The target was a dual specificity protein phosphatase family protein from Halobacteriales.

Target sequence: MPYNFAPATPDEPTVFGACRPGHRRAPPDDTVVDWLSFADDRGIDRVCCLLDGAHLSHYDDLLGTYRDHFGADRVLHAPVTDFEPIDRDLFCDEVLPFLQEADAAGERVLVHCSAGIGRTGHVLALWLVHERGYGLEAAIGAVEAADATRAPLEGGKRLADLRDLRCAD

Starting binder sequence: MGRRFRSARERERLLREVLEIYRRSGGRVMSERGLENLIRIVRAIEDEDDFEHFREYLESFLRHFQERLREWRRRR

Structure prediction before any mutation:
């Protein structure tokens, strides 16, 4: 699949994962415009960008380009340090509500990091746990089995990092 | 075979470096599941073009966990 693109599970209607525009997993000669066109063709309405400053510096203004394309309230920048778990407050207070709003509206969200493997897989697994009733191991396994390359427990991430991440009502 | 052979050797080197990080840390800086996932990803690389598609990711992974190993050893 181009851009390492897939829904979190085959049945997931809302939350999708992918790599960043211009990543080596993208088609040759890829541009941000091509990435956006692909997302449109798949009915993506919103973007949750997990890139920190290191990868964002590859672009003139990636977030601005996203906001121009999708609308400012349909783009979330939730920077996650590569190979590290997402901060609890960032996930619970920003990412999860953003995904829940899209789900309630029948809109699709593309969650991406650099490769679409670790940080993306991590967030997708957390979504399944928090909103789809998955047990933790089942969510991890489902994301790992996606028709895409995902690793929710990439490298230094532990089962406890996901287990201990709980959001208050 | 030369192009494929070069990519195959580099993939084997990367796997050995990852395994060494895991072994030297006794699993303290990298989880067993994380190691298994990375081995799966590296072994799914089929040719030179596919390897170039993953190279940035693999190099970043190694730099990160080599640093984690050094930090862990200093604290031991």
């Amino acid at each position: 699949m181009p851009y390492n693109f897939a829904p979190a599970t085959p049945d997931e209607p809302t939350v999708f994962g992918a790599c960043r525009p211009g990543h080596r997993r993208a088609p040759p000669d890829d541009t941000v415009v091509d990435w956006l066109s692909f997302a449109d063709d798949r009915g993506i309405d919103r973007v949750c960008c997990l890139l920190d400053g290191a990868h964002l510096s590859h672009y003139d203004d990636l977030l601005g380009t996203y906001r121009d394309h999708f609308g400012a309230d349909r783009v979330l920048h939730a920077p996650v340090t590569d190979f590290e778990p997402i901060d609890r407050d960032l996930f619970c207070d920003e990412v999860l509500p953003f995904l829940q709003e899209a789900d309630a509206a029948g809109e699709r969200v593309l969650v991406h990091c650099s490769a679409g493997i670790g940080r993306t897989g991590h967030v997708l697994a957390l979504w399944l746990v928090h909103e789809r009733g998955y047990g933790l191991e089942a969510a991890i396994g489902a994301v790992e089995a996606a028709d895409a390359t995902r690793a929710p427990l990439e490298g230094g991430k532990r089962l406890a990092d996901l287990r201990d991440l709980r959001c208050a009502d | 075979m030369g192009r494929r052979f070069r990519s195959a050797r580099e993939r084997e080197r990367l796997l050995r470096e990852v395994l060494e990080i895991y072994r030297r840390s006794g699993g303290r800086v990298m989880s067993e599941r994380g190691l298994e996932n990375l081995i799966r990803i590296v072994r799914a690389i089929e040719d030179e073009d596919d390897f170039e598609h993953f190279r940035e990711y693999l190099e970043s992974f190694l730099r990160h966990f080599q640093e984690r190993l050094r930090e862990w050893r200093r604290r031991r």

All structures and outcomes were computed, not measured, with each mutation judged by comparing predicted interfaces.

## Variant 1: H53→R

With H53→R, the binder ranked worse than the starting design, which remained the baseline. In helix 3, H53 had rested against target R24, whereas the arginine variant could not be placed reliably. Repulsion between the arginines may have contributed.

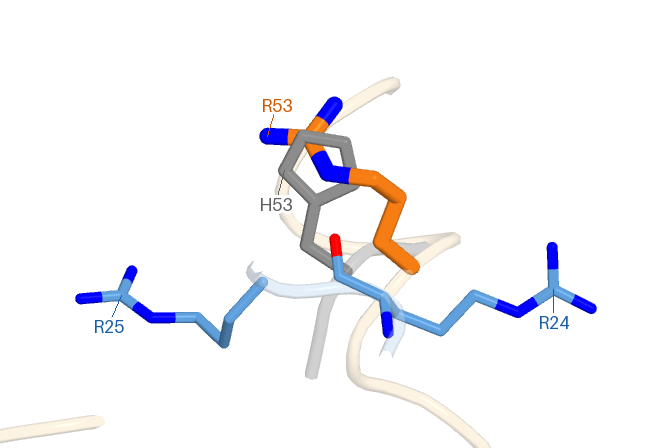
H53→R overlaid on the baseline pose near target R24 and R25, with the old side chain gray, the new one orange and target residues blue. Dashes in these pictures mark polar contacts in a single prediction; the text goes by what most predictions agree on, which may be fewer bonds.

## Variant 2: H64→V

H64→V improved the modelled interface and was carried forward. Both residues, in helix 3, packed against target F83. The compact, nonpolar valine probably suited that aromatic surface better than the polar histidine.

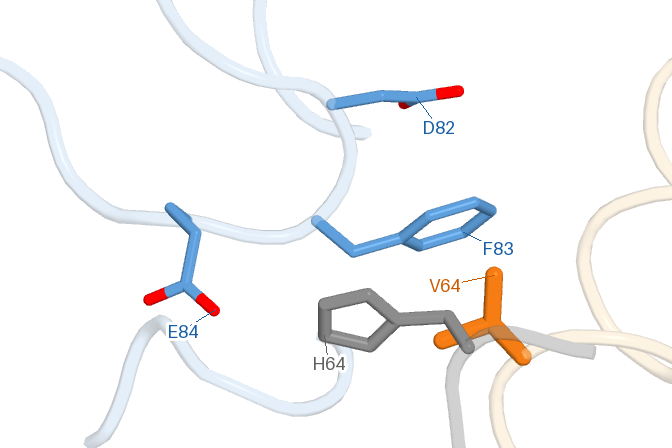
H64→V beside target D82, F83 and E84.

## Variant 3: H53→W

H53→W made a far poorer predicted binder and was dropped. In this baseline, H53 only grazed target C19, H23 and A115. The tryptophan variant had no dependable pose from which to read a cause.

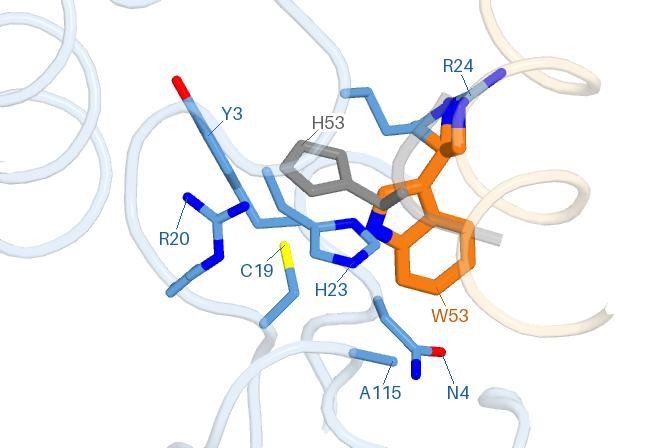
H53→W with target residues including C19, H23, R24 and A115.

## Variant 4: Q66→R

Computed binding went down with Q66→R, and the baseline stood. Neither side chain at this helix 3 position made steady contact with the target. The salt bridge from binder E56 to target R20 disappeared, suggesting an indirect effect.

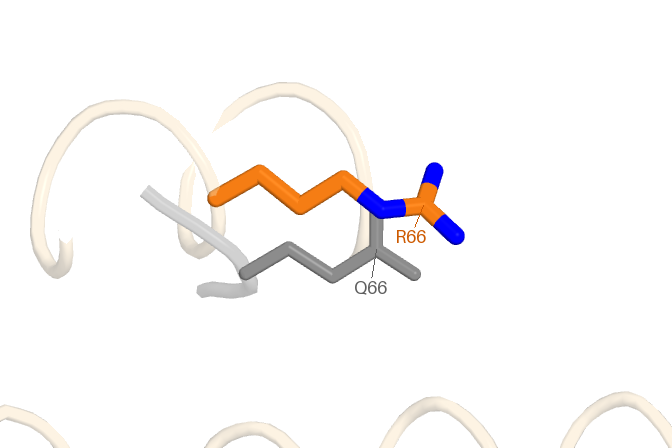
Q66→R, with no target residue close enough to draw.

## Variant 5: F61→Q

The modelled interface deteriorated sharply with F61→Q, which was discarded. F61 in helix 3 had packed against target F83, and the binding mode became uncertain without it. A polar amide was probably a poor substitute for ring-to-ring packing.

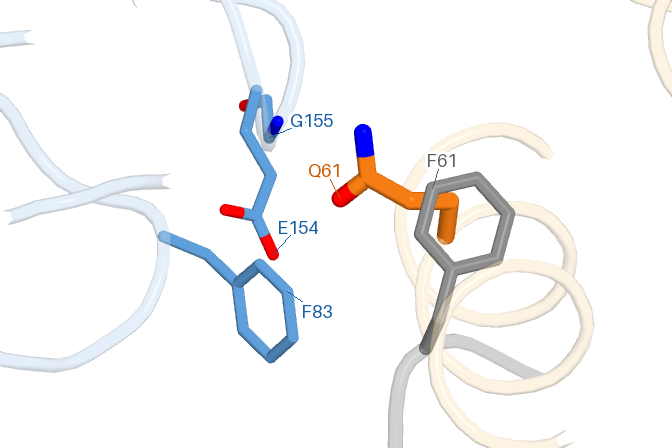
F61→Q near target F83, E154 and G155.

## Variant 6: S31→L

S31→L ranked far worse and was not kept. S31, in the loop before helix 2, only brushed target L153 in this baseline, yet leucine left the binder without a reliable pose. The loop may have needed a small or polar residue, although that slight contact did not explain the loss.

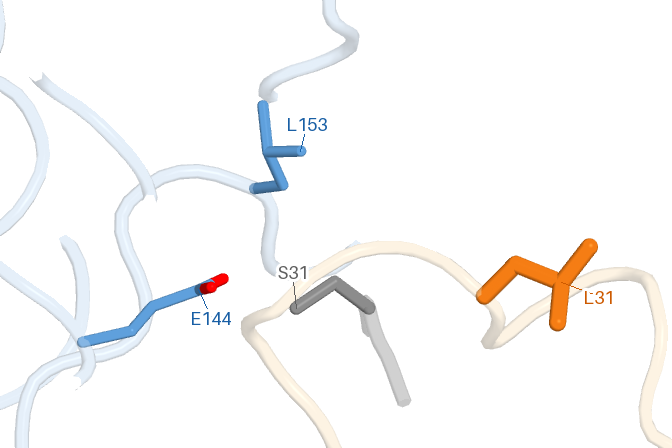
S31→L overlaid on the baseline pose near target E144 and L153.

## Variant 7: H53→E

The H53→E variant was predicted to bind much more weakly and was set aside. Histidine's marginal contacts with target C19, H23 and A115 gave way to an uncertain placement. Despite the target arginines nearby, a negative charge brought no benefit.

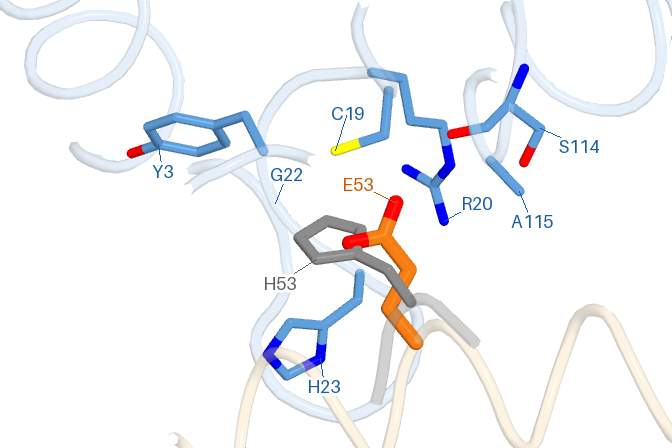
H53→E overlaid on the baseline pose near target residues including C19, R20, H23 and A115.

## Variant 8: F54→Y

Computed binding went up with F54→Y, which joined H64→V in the baseline. Tyrosine preserved this helix 3 residue's packing against target I117 and T149 and added a hydrogen bond to T149. The hydroxyl apparently found a polar partner without displacing the ring.

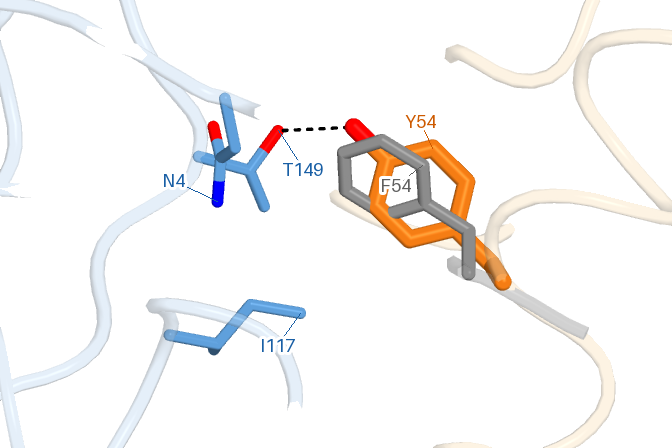
F54→Y with target N4, I117 and T149.

## Variant 9: S60→R

S60→R gave a poorer predicted binder and was rejected. Serine in helix 3 had packed against target F83, while arginine also reached H55 and formed a salt bridge with D82. However, the pose shifted. Binder G27 lost its hydrogen bond to target R158, binder V29 replaced S31 as the backbone partner of target G155, and binder R28 approached the like-charged R158. These changes probably outweighed the new salt bridge.

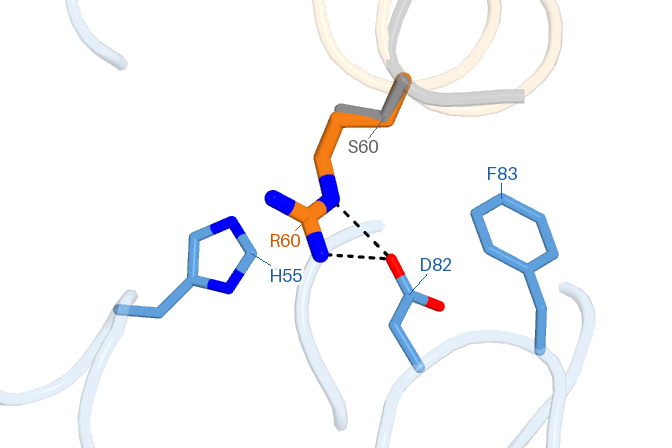
S60→R beside target H55, D82 and F83.

## Variant 10: H53→W

On the baseline containing Y54 and V64, H53→W ranked far worse and was again dropped. Histidine had contacted target R24, whereas tryptophan lay against C19 and H23 in a shifted pose. Binder G27 lost its bond to target R158, and M30 and S31 lost contacts with target G155. A new backbone bond from binder V29 to G155 apparently did not compensate.

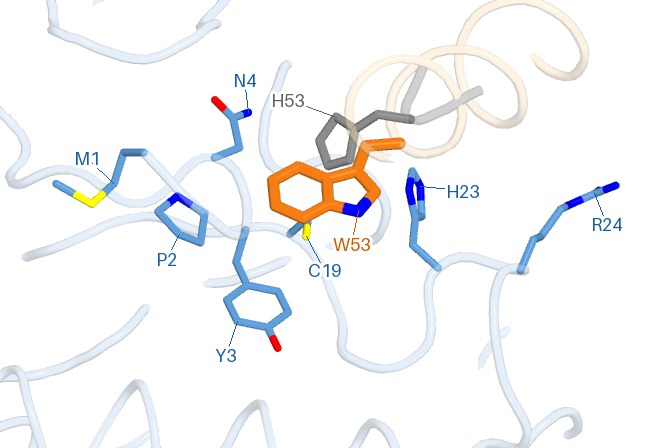
H53→W with target residues including N4, C19, H23 and R24.

## Variant 11: F65→Y

F65→Y lowered computed binding steeply, leaving the baseline unchanged. Tyrosine retained the helix 3 packing against target F83 and G155 and hydrogen-bonded to the G155 backbone. The pose moved, however, and binder S31 exchanged its bonds to G155 for one to target E144. The added hydroxyl may have competed with the binder loop for G155.

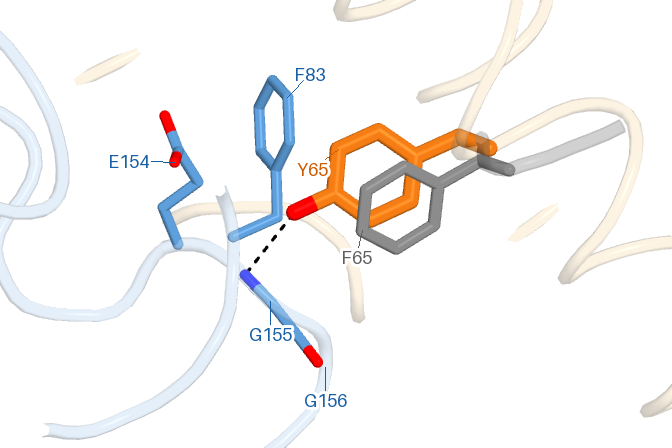
F65→Y near target F83, E154, G155 and G156.

## Variant 12: R11→L

The R11→L variant was predicted to bind more tightly and became the baseline. Neither residue at this helix 1 position touched the target consistently. Elsewhere, binder S31 gained packing against target G156 and binder G34 formed a backbone hydrogen bond with target L153, while binder S60 loosened from target F83. Leucine may have stabilized the binder's fold, but the contacts did not establish a cause.

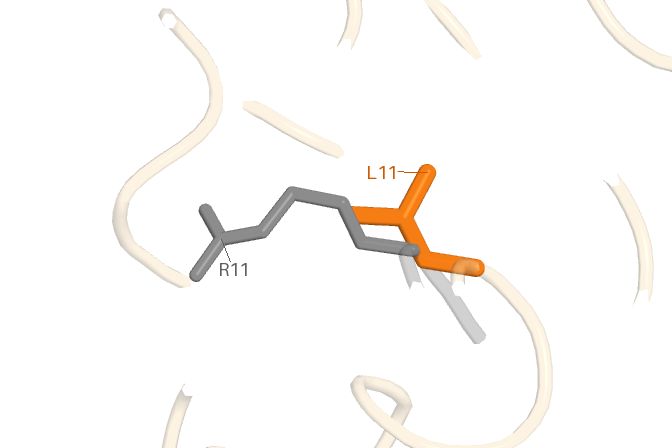
R11→L, with no target residue close enough to draw.

## Variant 13: S60→R

Added to the L11 baseline, S60→R ranked far worse and was discarded. Serine had only skimmed target F83, and arginine yielded no trustworthy pose. Together with variant 9, this suggested that a long, charged side chain here disturbed the seating of the binder.

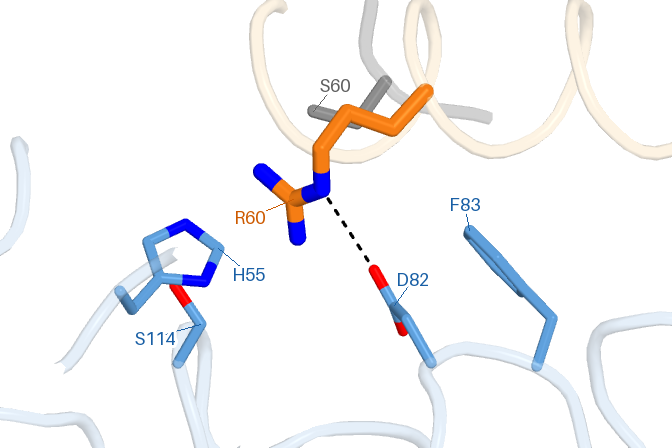
S60→R with target H55, D82, F83 and S114.

## Variant 14: H53→W

On the same L11 baseline, H53→W improved the modelled interface and was retained. Histidine had scarcely reached target H23. Tryptophan packed against target N4, C19, H23, R24 and A115, and its backbone hydrogen-bonded to H23. Binder E56 also gained contact with H23, although binder N37 lost its bond to target E144.

The broad indole ring seemed to fill this patch well. Only R11→L distinguished this sequence from variant 10, so the benefit appeared to depend on that distant mutation, perhaps through a steadier pose.

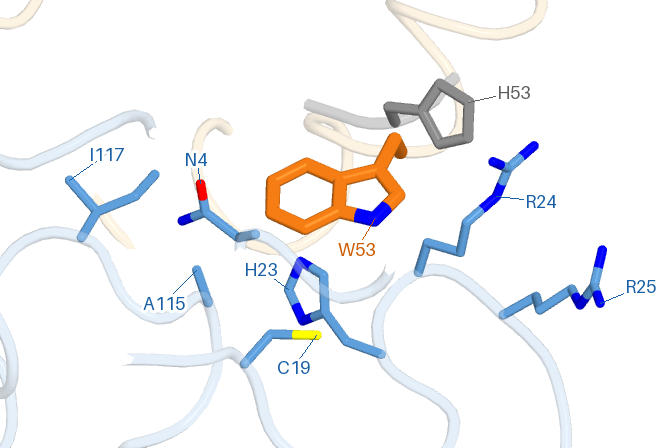
H53→W among target residues including N4, C19, H23, R24 and A115.

## Variant 15: V64→H

The reversion V64→H produced a much poorer predicted binder, so valine stayed. Histidine still packed against target F83 and added a hydrogen bond to E84. However, binder S31 lost its packing on target G156, and binder G34 and W53 lost their backbone bonds to target L153 and H23, respectively. As in variant 2, the nonpolar residue appeared to fit better.

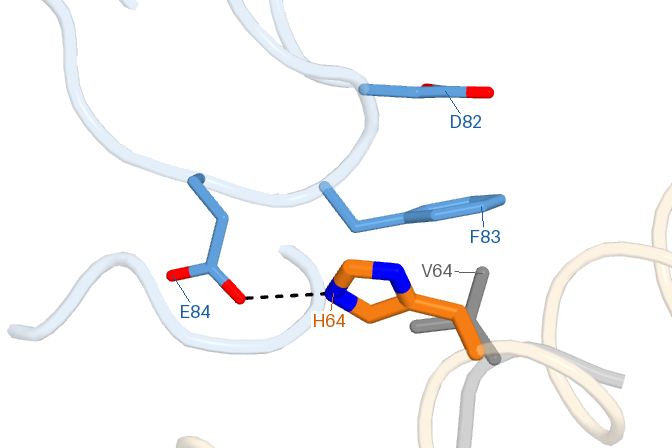
V64→H beside target D82, F83 and E84.

## Variant 16: E52→R

With E52→R, the modelled interface deteriorated markedly, and the mutation was not adopted. Both side chains in helix 3 made only glancing contact with target R24. Binder N37 regained its bond to target E144, but binder G34 lost its bond to target L153. Reversing the charge near R24 was plausibly unfavorable, though so slight a contact left this uncertain.

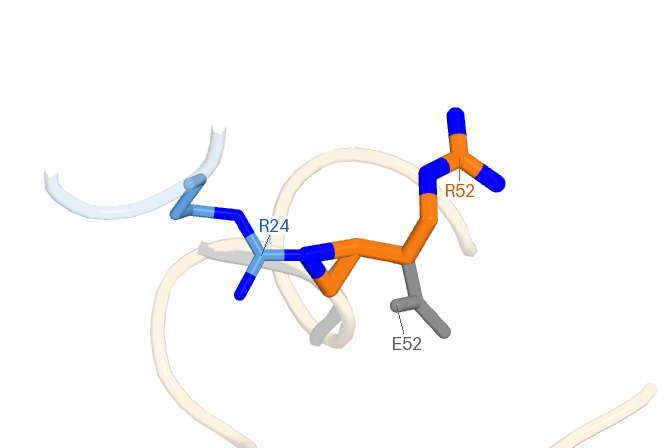
E52→R near target R24.

## Final design and target preferences

The best design was variant 14, carrying R11→L/H53→W/F54→Y/H64→V. It ranked far better than the starting design, and its interface was predicted with confidence.

Final binder sequence: MGRRFRSARELERLLREVLEIYRRSGGRVMSERGLENLIRIVRAIEDEDDFEWYREYLESFLRVFQERLREWRRRR

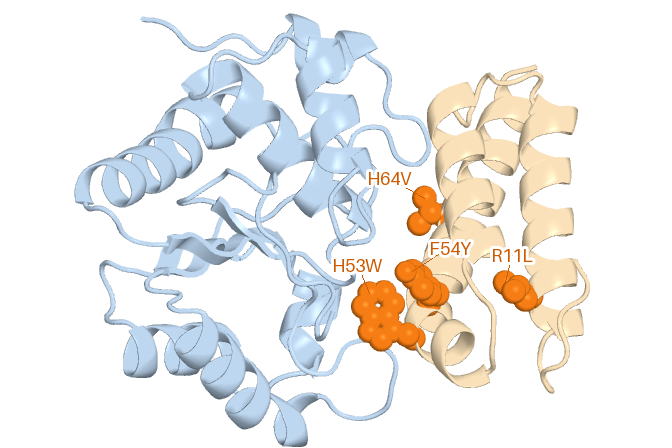
The final complex, with the target pale blue, the binder pale orange and side chains that differ from the start as orange spheres.

The predictions favored a largely nonpolar helix 3 face around target F83, formed by binder Y57, F61, V64 and F65, with a small serine at 60. They also favored tyrosine at binder position 54, packing on target I117 and hydrogen-bonding to T149. Tryptophan at 53 suited the patch around target H23, but only once the binder carried leucine at 11.

Polar contacts completed the modelled interface. Binder G27, S31 and G34 hydrogen-bonded to target R158, G155 and L153, respectively, and binder R40 to the backbone of target R150. Salt bridges linked binder R33 to target E137 and E144, binder E56 to target R20, and binder R68 to target E84. Of these binder positions only 31 was varied, and serine was preferred to leucine.

The predictions disfavored arginine at binder positions 52, 53, 60 and 66, glutamate at 53, glutamine at 61, histidine at 64 and tyrosine at 65. A new hydrogen bond or salt bridge was not enough when the binder loosened its hold on target residues 153–158.